Interviewer: A tyrosine stands out from a strand of the target, surrounded by side chains of a 75-residue minibinder. The target is a DUF1801 domain-containing protein from Hymenobacter.

Its sequence is: MPKSDTLSQQIQQELRQQLQAVGSLSDSCQEIVTEQLTACLPLLLSLQPTRVSGWQDKLYHGAHLIIDFRNDCQLTVAEYCPAKDAAPDAADTRIFIHRRGTLQSYLACHHTKLEAALQRTLPTLAAGLAAMS

The starting binder is: MRKFKIDAVLPYKYEEGGKEREQYSVAVKFDDAEDPDDFSFATIYLDNDKPEIESPGDSISEEELKEIYKQVFNN

This is the structural model for those sequences.
Amino acid sequence: MPKSDTLSQQIQQELRQQLQAVGSLSDSCQEIVTEQLTACLPLLLSLQPTRVSGWQDKLYHGAHLIIDFRNDCQLTVAEYCPAKDAAPDAADTRIFIHRRGTLQSYLACHHTKLEAALQRTLPTLAAGLAAMS
Amino acid sequence: MRKFKIDAVLPYKYEEGGKEREQYSVAVKFDDAEDPDDFSFATIYLDNDKPEIESPGDSISEEELKEIYKQVFNN
Repeated sequence: MPKSDTLSQQIQQELRQQLQAVGSLSDSCQEIVTEQLTACLPLLLSLQPTRVSGWQDKLYHGAHLIIDFRNDCQLTVAEYCPAKDAAPDAADTRIFIHRRGTLQSYLACHHTKLEAALQRTLPTLAAGLAAMS
Repeated sequence: MRKFKIDAVLPYKYEEGGKEREQYSVAVKFDDAEDPDDFSFATIYLDNDKPEIESPGDSISEEELKEIYKQVFNN
């Protein structure tokens, strides 16, 4: 696996690629999501991620950043283009934690709250990393 | 059949018994949900010849699962 500085760069690069590739996310949304996730990188890196990848949900116009950890734990941050008639603060961001095929946590928030939402999910991720089986 | 909206489709990969397993986790909001945070979940397994969908609980009917599958794959 790459060293943590390299993995930090890979996470940021993957996020930007996925956000840009959706094509319908505003520049403001993309910048805010990137800033919010970057602020969480020291905490995420302290949990020793092993792989980063991305995925585009073309059906629902979503950018997915996927960060794998040991013990088959996975964190997904997904950013969706808001519906045309959505409220200004409608939840357009999803945070998922899986372990060994089982969903451990699901949060929905507005993209301006991504940093706080990630901080709220970290105990669930840490518990999965520590789980014996 | 209840009306629903798919709230998220998330890919998930993991290793089990030396094989890579692949699935989608599908978050669904049904029209009978009483709470804004009340989501239902389906899993679509992608590592078989034909993708299969199931609900790990019993809250989603077979008819509803077929429609969820259809909406995820027929875009």

How do they meet?

Designer: Every structure and binding effect here is inferred by computation, not observed. That tyrosine is target Y106, contacted by binder D7, A8, A27, F39 and F41. The binder's first strand runs across the target's sheet, from target Y60 to the loop holding R100 and G101.

Interviewer: What does D7V+Q71W do?

Designer: It is predicted to impair binding. Binder D7, on the first strand, forms a salt bridge with target R94 and a hydrogen bond to Y106, and valine's side chain can make neither. Binder Q71, in the helix, only grazes target L59 and Y60. The mutant cannot be placed reliably, so blaming the lost aspartate is an inference.

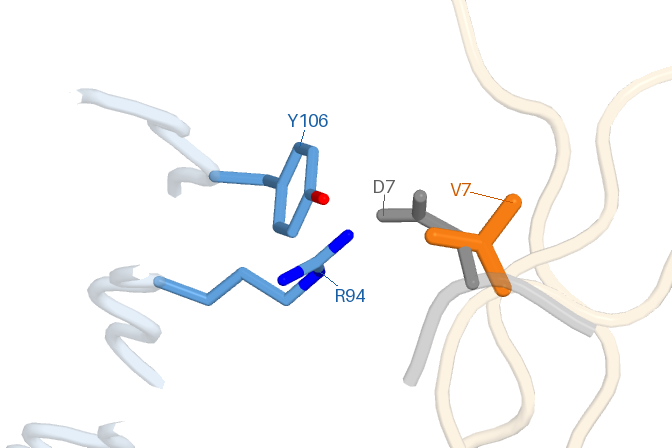
Binder D7V beside target R94 and Y106, with the old side chain gray, the new one orange and target residues blue. The close-ups each come from a single predicted structure, whose polar contacts are dashed; only those that persist from model to model count as bonds in the text.

Interviewer: And D7N+Y14I?

Designer: Predicted binding is weaker than the start's, with no dependable placement. Asparagine keeps roughly the shape of binder D7 but lacks the charge that pairs with target R94. Isoleucine replaces a first-strand ring that lay against target R100 and G101. Either change could matter.

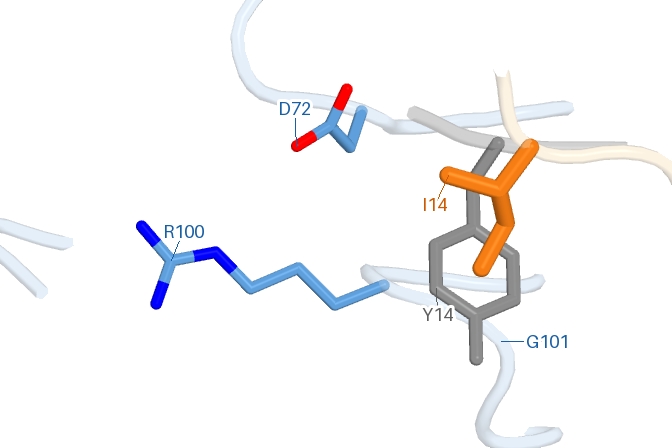
Binder Y14I with target D72, R100 and G101.

Interviewer: What about I6D+A8L+A27S+F39Y?

Designer: A large predicted loss. Binder I6 rested against target Y60, binder A8 against target F96 and Y106, and binder A27 and F39 against Y106 too. The mutations bring charge, bulk and hydroxyls to these aromatic contacts, which may suit them poorly, though the new geometry is uncertain.

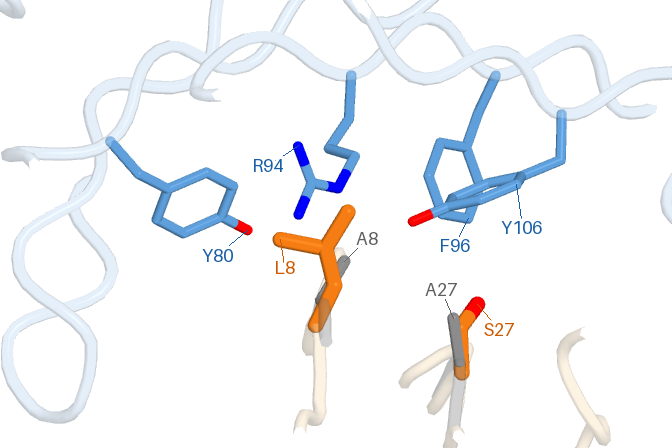
Binder A8L and A27S, laid onto the earlier pose, with target Y80, R94, F96 and Y106.

Interviewer: How does D7W+L10V fare?

Designer: It is a poorer predicted binder. Tryptophan cannot replace the salt bridge to target R94, and valine shortens a first-strand side chain that reached target H64, T76 and F96. No trustworthy arrangement emerges, and the two effects cannot be separated.

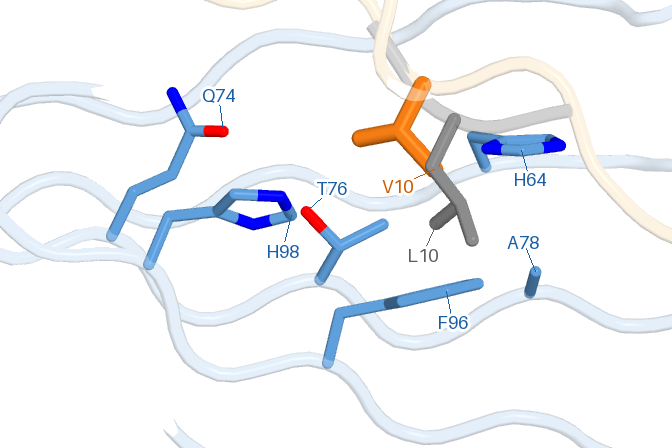
Binder L10V with target H64, T76 and F96.

Interviewer: And A8L+E15Q+Y24H+F39S?

Designer: That is a predicted loss, so the start remains the best design so far. Binder E15 and Y24 had little contact to lose. Leucine may crowd target F96 and Y106, while serine removes a binder loop ring that leaned on Y106. With the placement unresolved, both explanations are tentative.

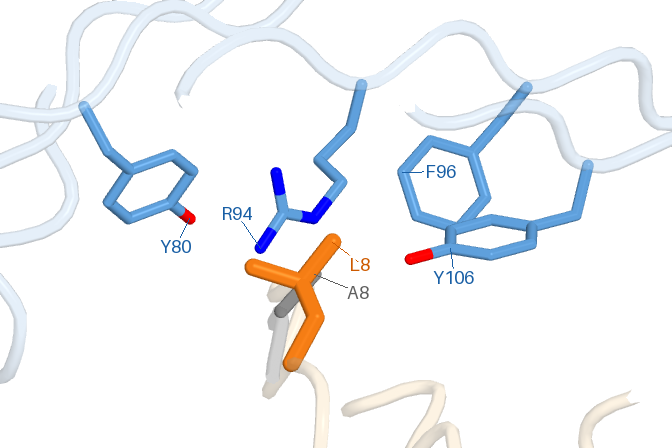
Binder A8L with target Y80, R94, F96 and Y106.

Interviewer: What happens with A8G+P11R?

Designer: Predicted binding is much stronger, and both mutations carry forward. Where alanine pressed against target F96 and Y106, binder G8 only brushes target Y80, R94 and Y106. Binder R11 keeps proline's contact with target W55, though not with H64. New backbone hydrogen bonds link binder D7 to target R94 and Y106, and binder V9 to target Y80. Removing a methyl may let the strand settle closer, and removing proline may free its backbone, but neither mutation is tested alone.

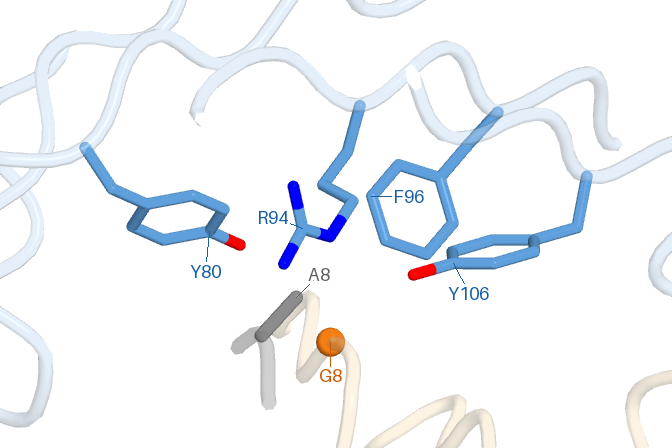
Binder A8G with target Y80, R94, F96 and Y106.

Interviewer: From there, what does G8A+E16Y+F41L do?

Designer: It is predicted to impair binding. Binder A8 meets target Y106 again, while the backbone bonds to target Y106 and Y80 disappear, as though the methyl props the strand away. On the binder's third strand, L41 keeps target L103 but loses Y106. Binder position 16 makes no lasting contact either way.

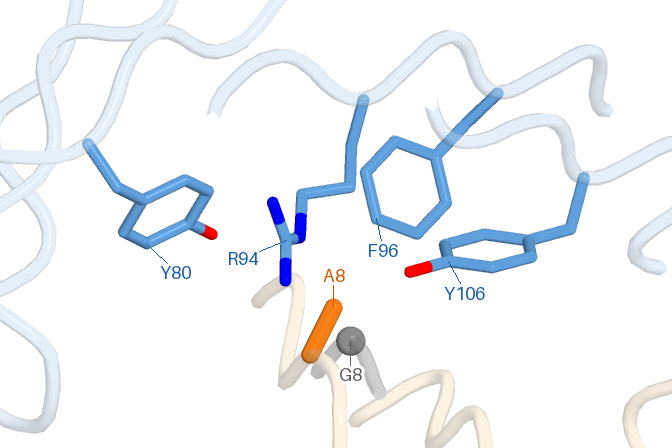
Binder G8A with target Y80, R94, F96 and Y106.

Interviewer: And D7M+Y24F?

Designer: Predicted binding is much weaker, and the binder's position becomes uncertain. Methionine cannot reproduce aspartate's side-chain bonds to target R94 and Y106. Binder Y24, on the second strand beside target L59, loses only a hydroxyl, so I suspect D7M more.

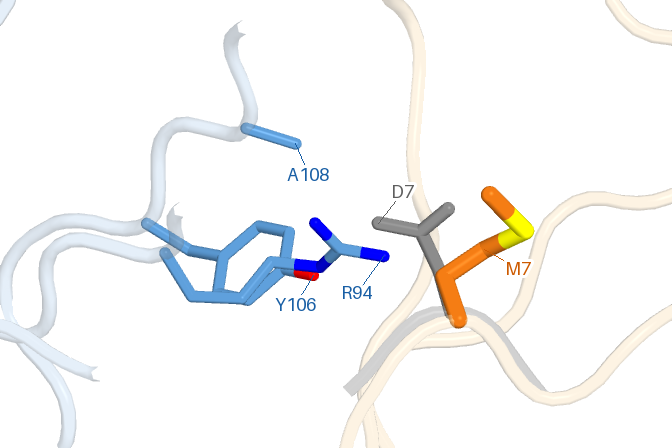
Binder D7M, laid onto the earlier pose, with target R94, Y106 and A108.

Interviewer: What about L10A+Y24Q+N74L?

Designer: A large predicted gain, making this the best design so far. Binder A10 keeps target F96 while giving up H64 and T76. Binder position 24 switches from target L59 to W55, and binder loop position 74 still has no steady partner. Binder I6 gains contact with target L59 and a backbone bond to Y60, while binder V9 trades target Y60 for W55. A salt bridge from binder D37 to target R120 is lost. The smaller residue at 10 may help reseat the strand, but the credit belongs to the set.

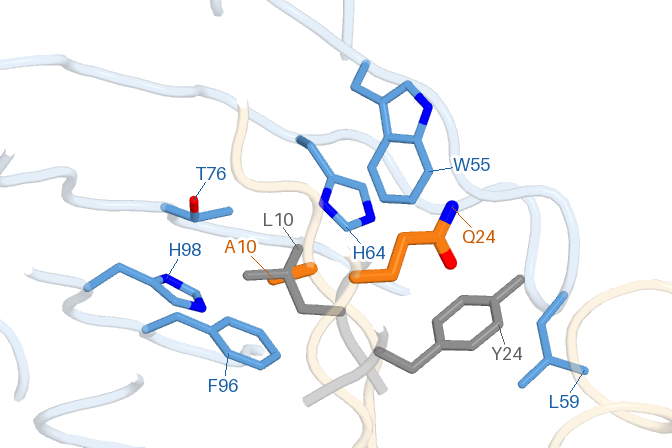
Binder L10A and Y24Q with target W55, L59, H64, T76 and F96.

Interviewer: How does Y14F+E15N compare?

Designer: Predicted binding is about the same, so neither is kept. Binder F14 lies against target D72, R100 and G101, where tyrosine now only skimmed G101, and binder N15 just reaches target D72. Binder V9 loses target D57. More contact at this end of the strand brings no net benefit.

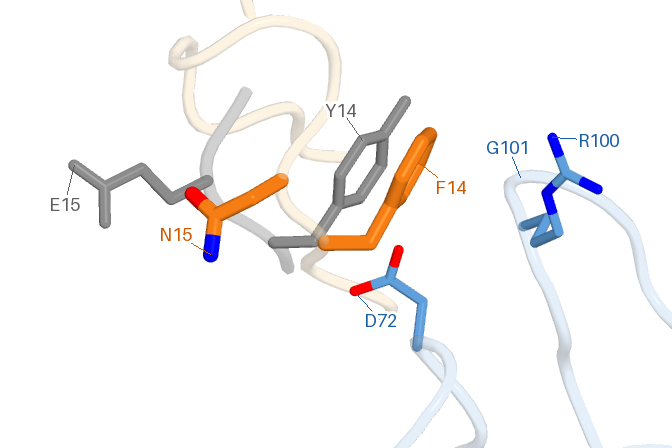
Binder Y14F and E15N with target D72, R100 and G101.

Interviewer: And Y14F+E15N+D35S?

Designer: Predicted binding is essentially unchanged, and the best design so far stands. Binder F14 meets target D72 and G101, and binder N15 grazes that same aspartate. Binder loop position 35 has no persistent contact as either residue, which fits its apparent indifference.

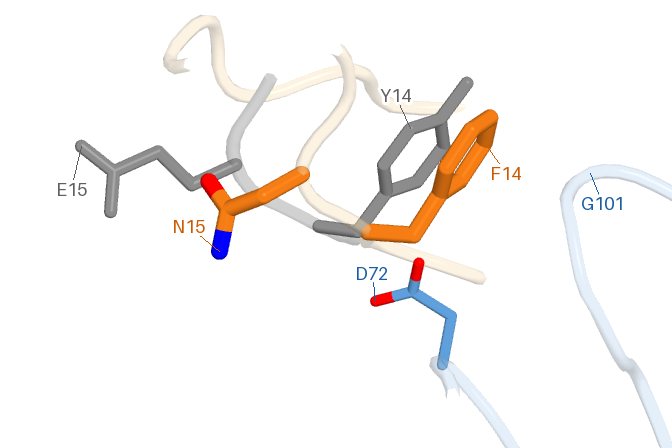
Binder Y14F and E15N with target D72 and G101.

Interviewer: What does A10K+R11A do?

Designer: It gives a much poorer predicted binder, with no reliable placement. Lysine puts a long, charged chain where alanine sat against target F96. R11A removes a side chain that lay along target W55 and hydrogen-bonded to the backbone of G54. Crowding and lost contact are both plausible.

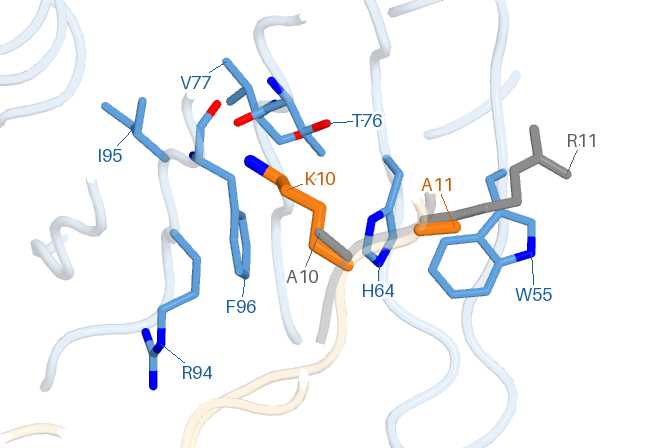
Binder A10K and R11A, laid onto the earlier pose, with target W55, H64, T76 and F96.

Interviewer: And A10E+A27T?

Designer: This is predicted to impair binding greatly. Glutamate would bring a charge against target F96, and threonine adds a branch where the binder's second strand meets target Y106. The new contacts are uncertain, but burying either sign of charge at binder position 10 could be costly.

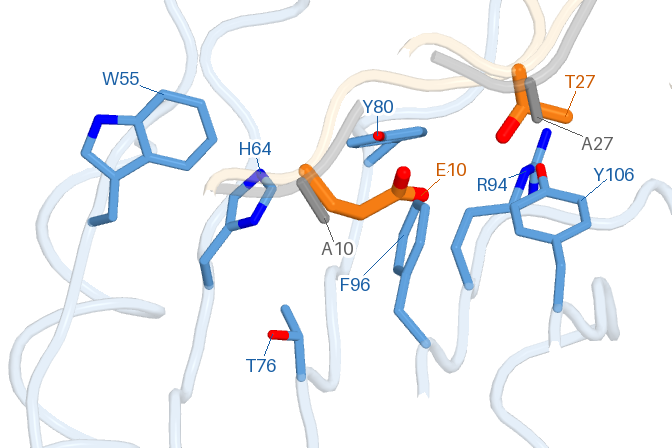
Binder A10E and A27T, laid onto the earlier pose, with target T76, F96 and Y106.

Interviewer: What about I6K+A10E+N75S?

Designer: A large predicted loss, without a credible bound arrangement. Besides placing glutamate by target F96, it swaps the hydrophobic binder I6, which touched target L59, for lysine. The binder's terminal N75 made only glancing contact with target K58 and L59. A10E is a recurring suspect, though not isolated.

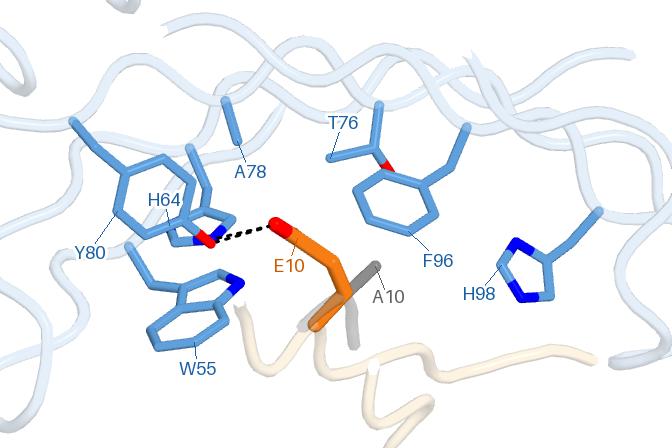
Binder A10E with target H64, T76 and F96.

Interviewer: How does D7Y+Y12F+F39W+Q71Y fare?

Designer: Predicted binding is far weaker. Binder Y12, on the first strand, hydrogen-bonds to the target backbone at D72, R100 and G101, and phenylalanine lacks the hydroxyl for that. The mutant also removes the charge facing target R94 and enlarges residues near target Y106 and L59. Its placement is unclear, and blame cannot be apportioned.

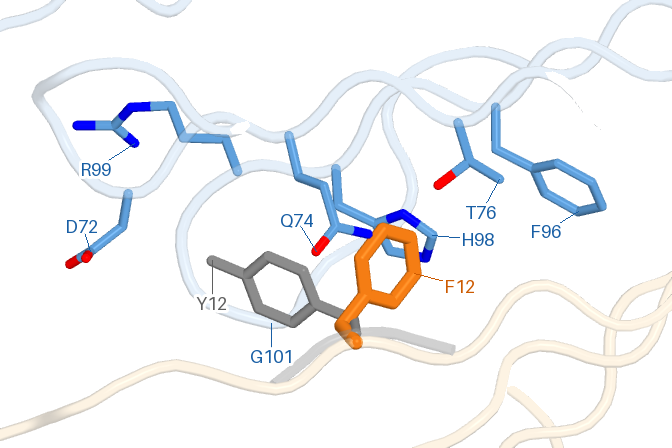
Binder Y12F, laid onto the earlier pose, with target D72, Q74, H98 and G101.

Interviewer: And E15N+P56I+Q71R+F73M?

Designer: It is predicted to improve binding, and all four mutations carry forward. Binder N15 now grazes target D72, and binder R71 skims target L59 as glutamine did. Binder positions 56, in a loop, and 73, in the helix, have no steady target contact before or after. The contacts do not explain this gain.

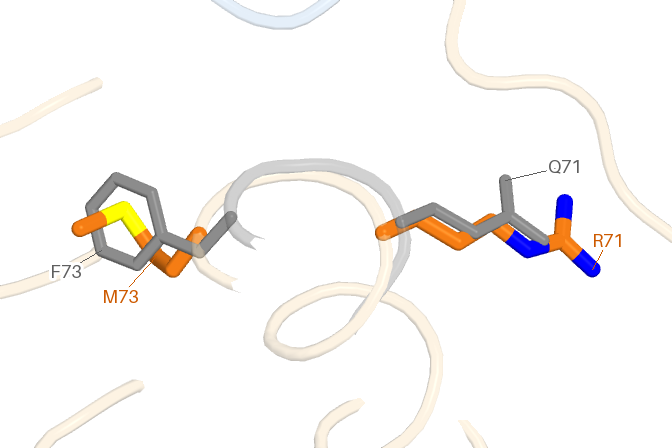
Binder Q71R and F73M, with no target residue close enough to draw.

Interviewer: What happens with N15S+F41H+N75R?

Designer: It is a poorer predicted binder. Binder H41 still touches target L103 and Y106, binder S15 still brushes target D72, and binder R75 adds contact with target L59. Binder V9 loses target D57. Histidine may be too polar for the patch that phenylalanine covered, although the contacts leave that open.

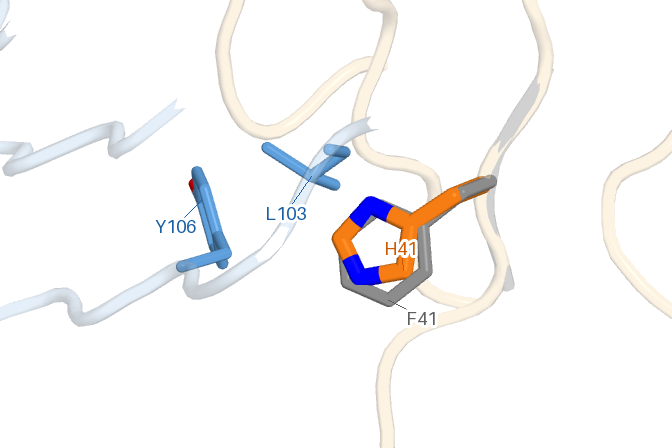
Binder F41H with target L103 and Y106.

Interviewer: And G8A+N15K+Q23V+S25T?

Designer: A predicted loss. Binder A8 makes fuller contact with target Y80, R94, F96 and Y106, yet backbone bonds from binder I6 to target Y60 and binder D7 to target R94 vanish, suggesting a displaced strand. On the binder's second strand, V23 loses glutamine's bond to the target G101 backbone, while T25 keeps the bond to target H98. Binder K15 stays marginal.

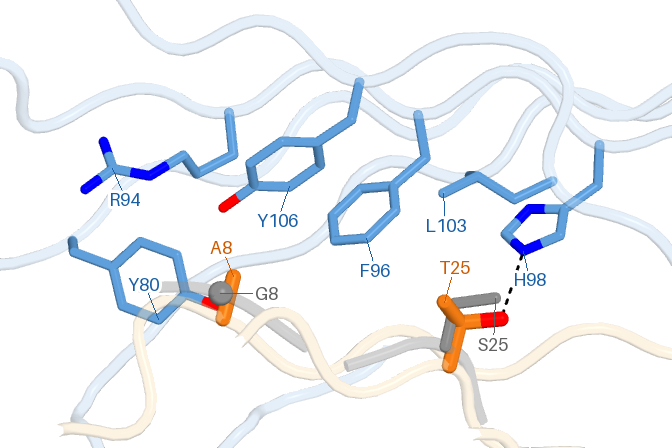
Binder G8A and S25T with target Y80, F96, H98, L103 and Y106.

Interviewer: What does G8I+A10S+R11Y do?

Designer: Predicted binding is much weaker. Binder I8 presses on target Y80 and R94, and the same backbone bonds to target Y60 and R94 are lost. Binder S10 keeps target F96 but drops T76, which alanine had come to touch, and binder Y11 keeps target W55. Bulk at position 8 again seems to obstruct the strand, though the other mutations may contribute.

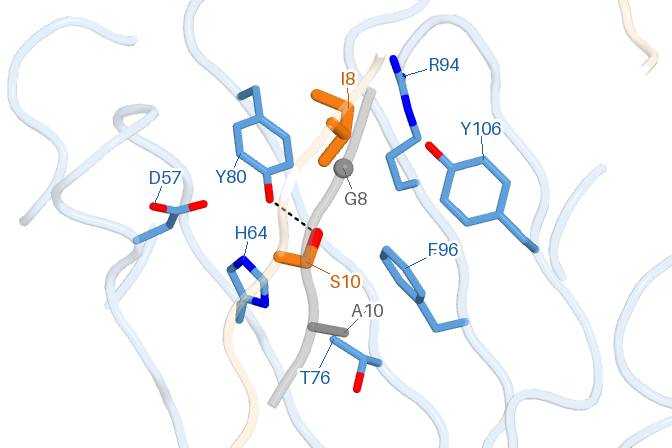
Binder A10S and G8I with target T76, Y80, R94 and F96.

Interviewer: Which design comes out best overall?

Designer: The one carrying A8G+L10A+P11R+E15N+Y24Q+P56I+Q71R+F73M+N74L. It is a far better predicted binder than the start, with a confidently modelled interface.

Its sequence is: MRKFKIDGVARYKYNEGGKEREQQSVAVKFDDAEDPDDFSFATIYLDNDKPEIESIGDSISEEELKEIYKRVMLN

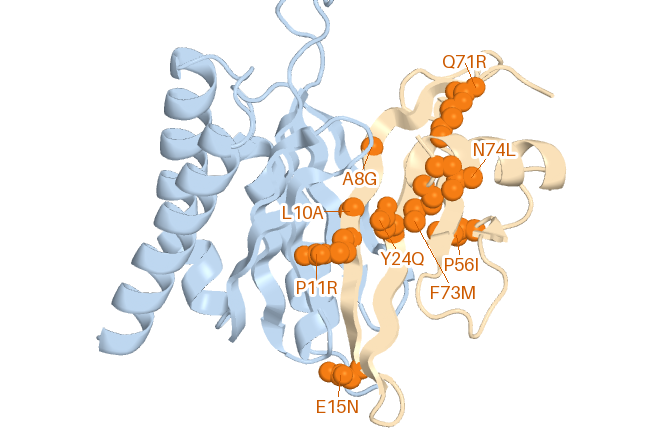
The whole final complex, with the target pale blue, the binder pale orange and side chains that differ from the start as orange spheres.

Interviewer: So what does this target want from a binder?

Designer: The predictions favor a first strand lying close enough for backbone hydrogen bonds to target Y60, Y80, R94 and Y106. On the binder, that goes with glycine at 8, alanine at 10 and hydrophobic I6 and V9. They favor aspartate at binder position 7 for target R94 and Y106, and tyrosine at binder position 12 for the target's loop backbone. Binder position 14 accepts tyrosine or phenylalanine.

Around that strand, the favored design sets binder R11 and Q24 against target W55, bonds binder Q23 and S25 to target G101 and H98 respectively, and covers target Y106 with the nonpolar binder residues A27, F39 and F41.

Because the mutations come in groups, each preference is an inference. The predictions argue against replacing binder D7, adding a side chain at 8, putting charge at 10, or giving up the hydroxyl at 12 or the phenylalanine at 41.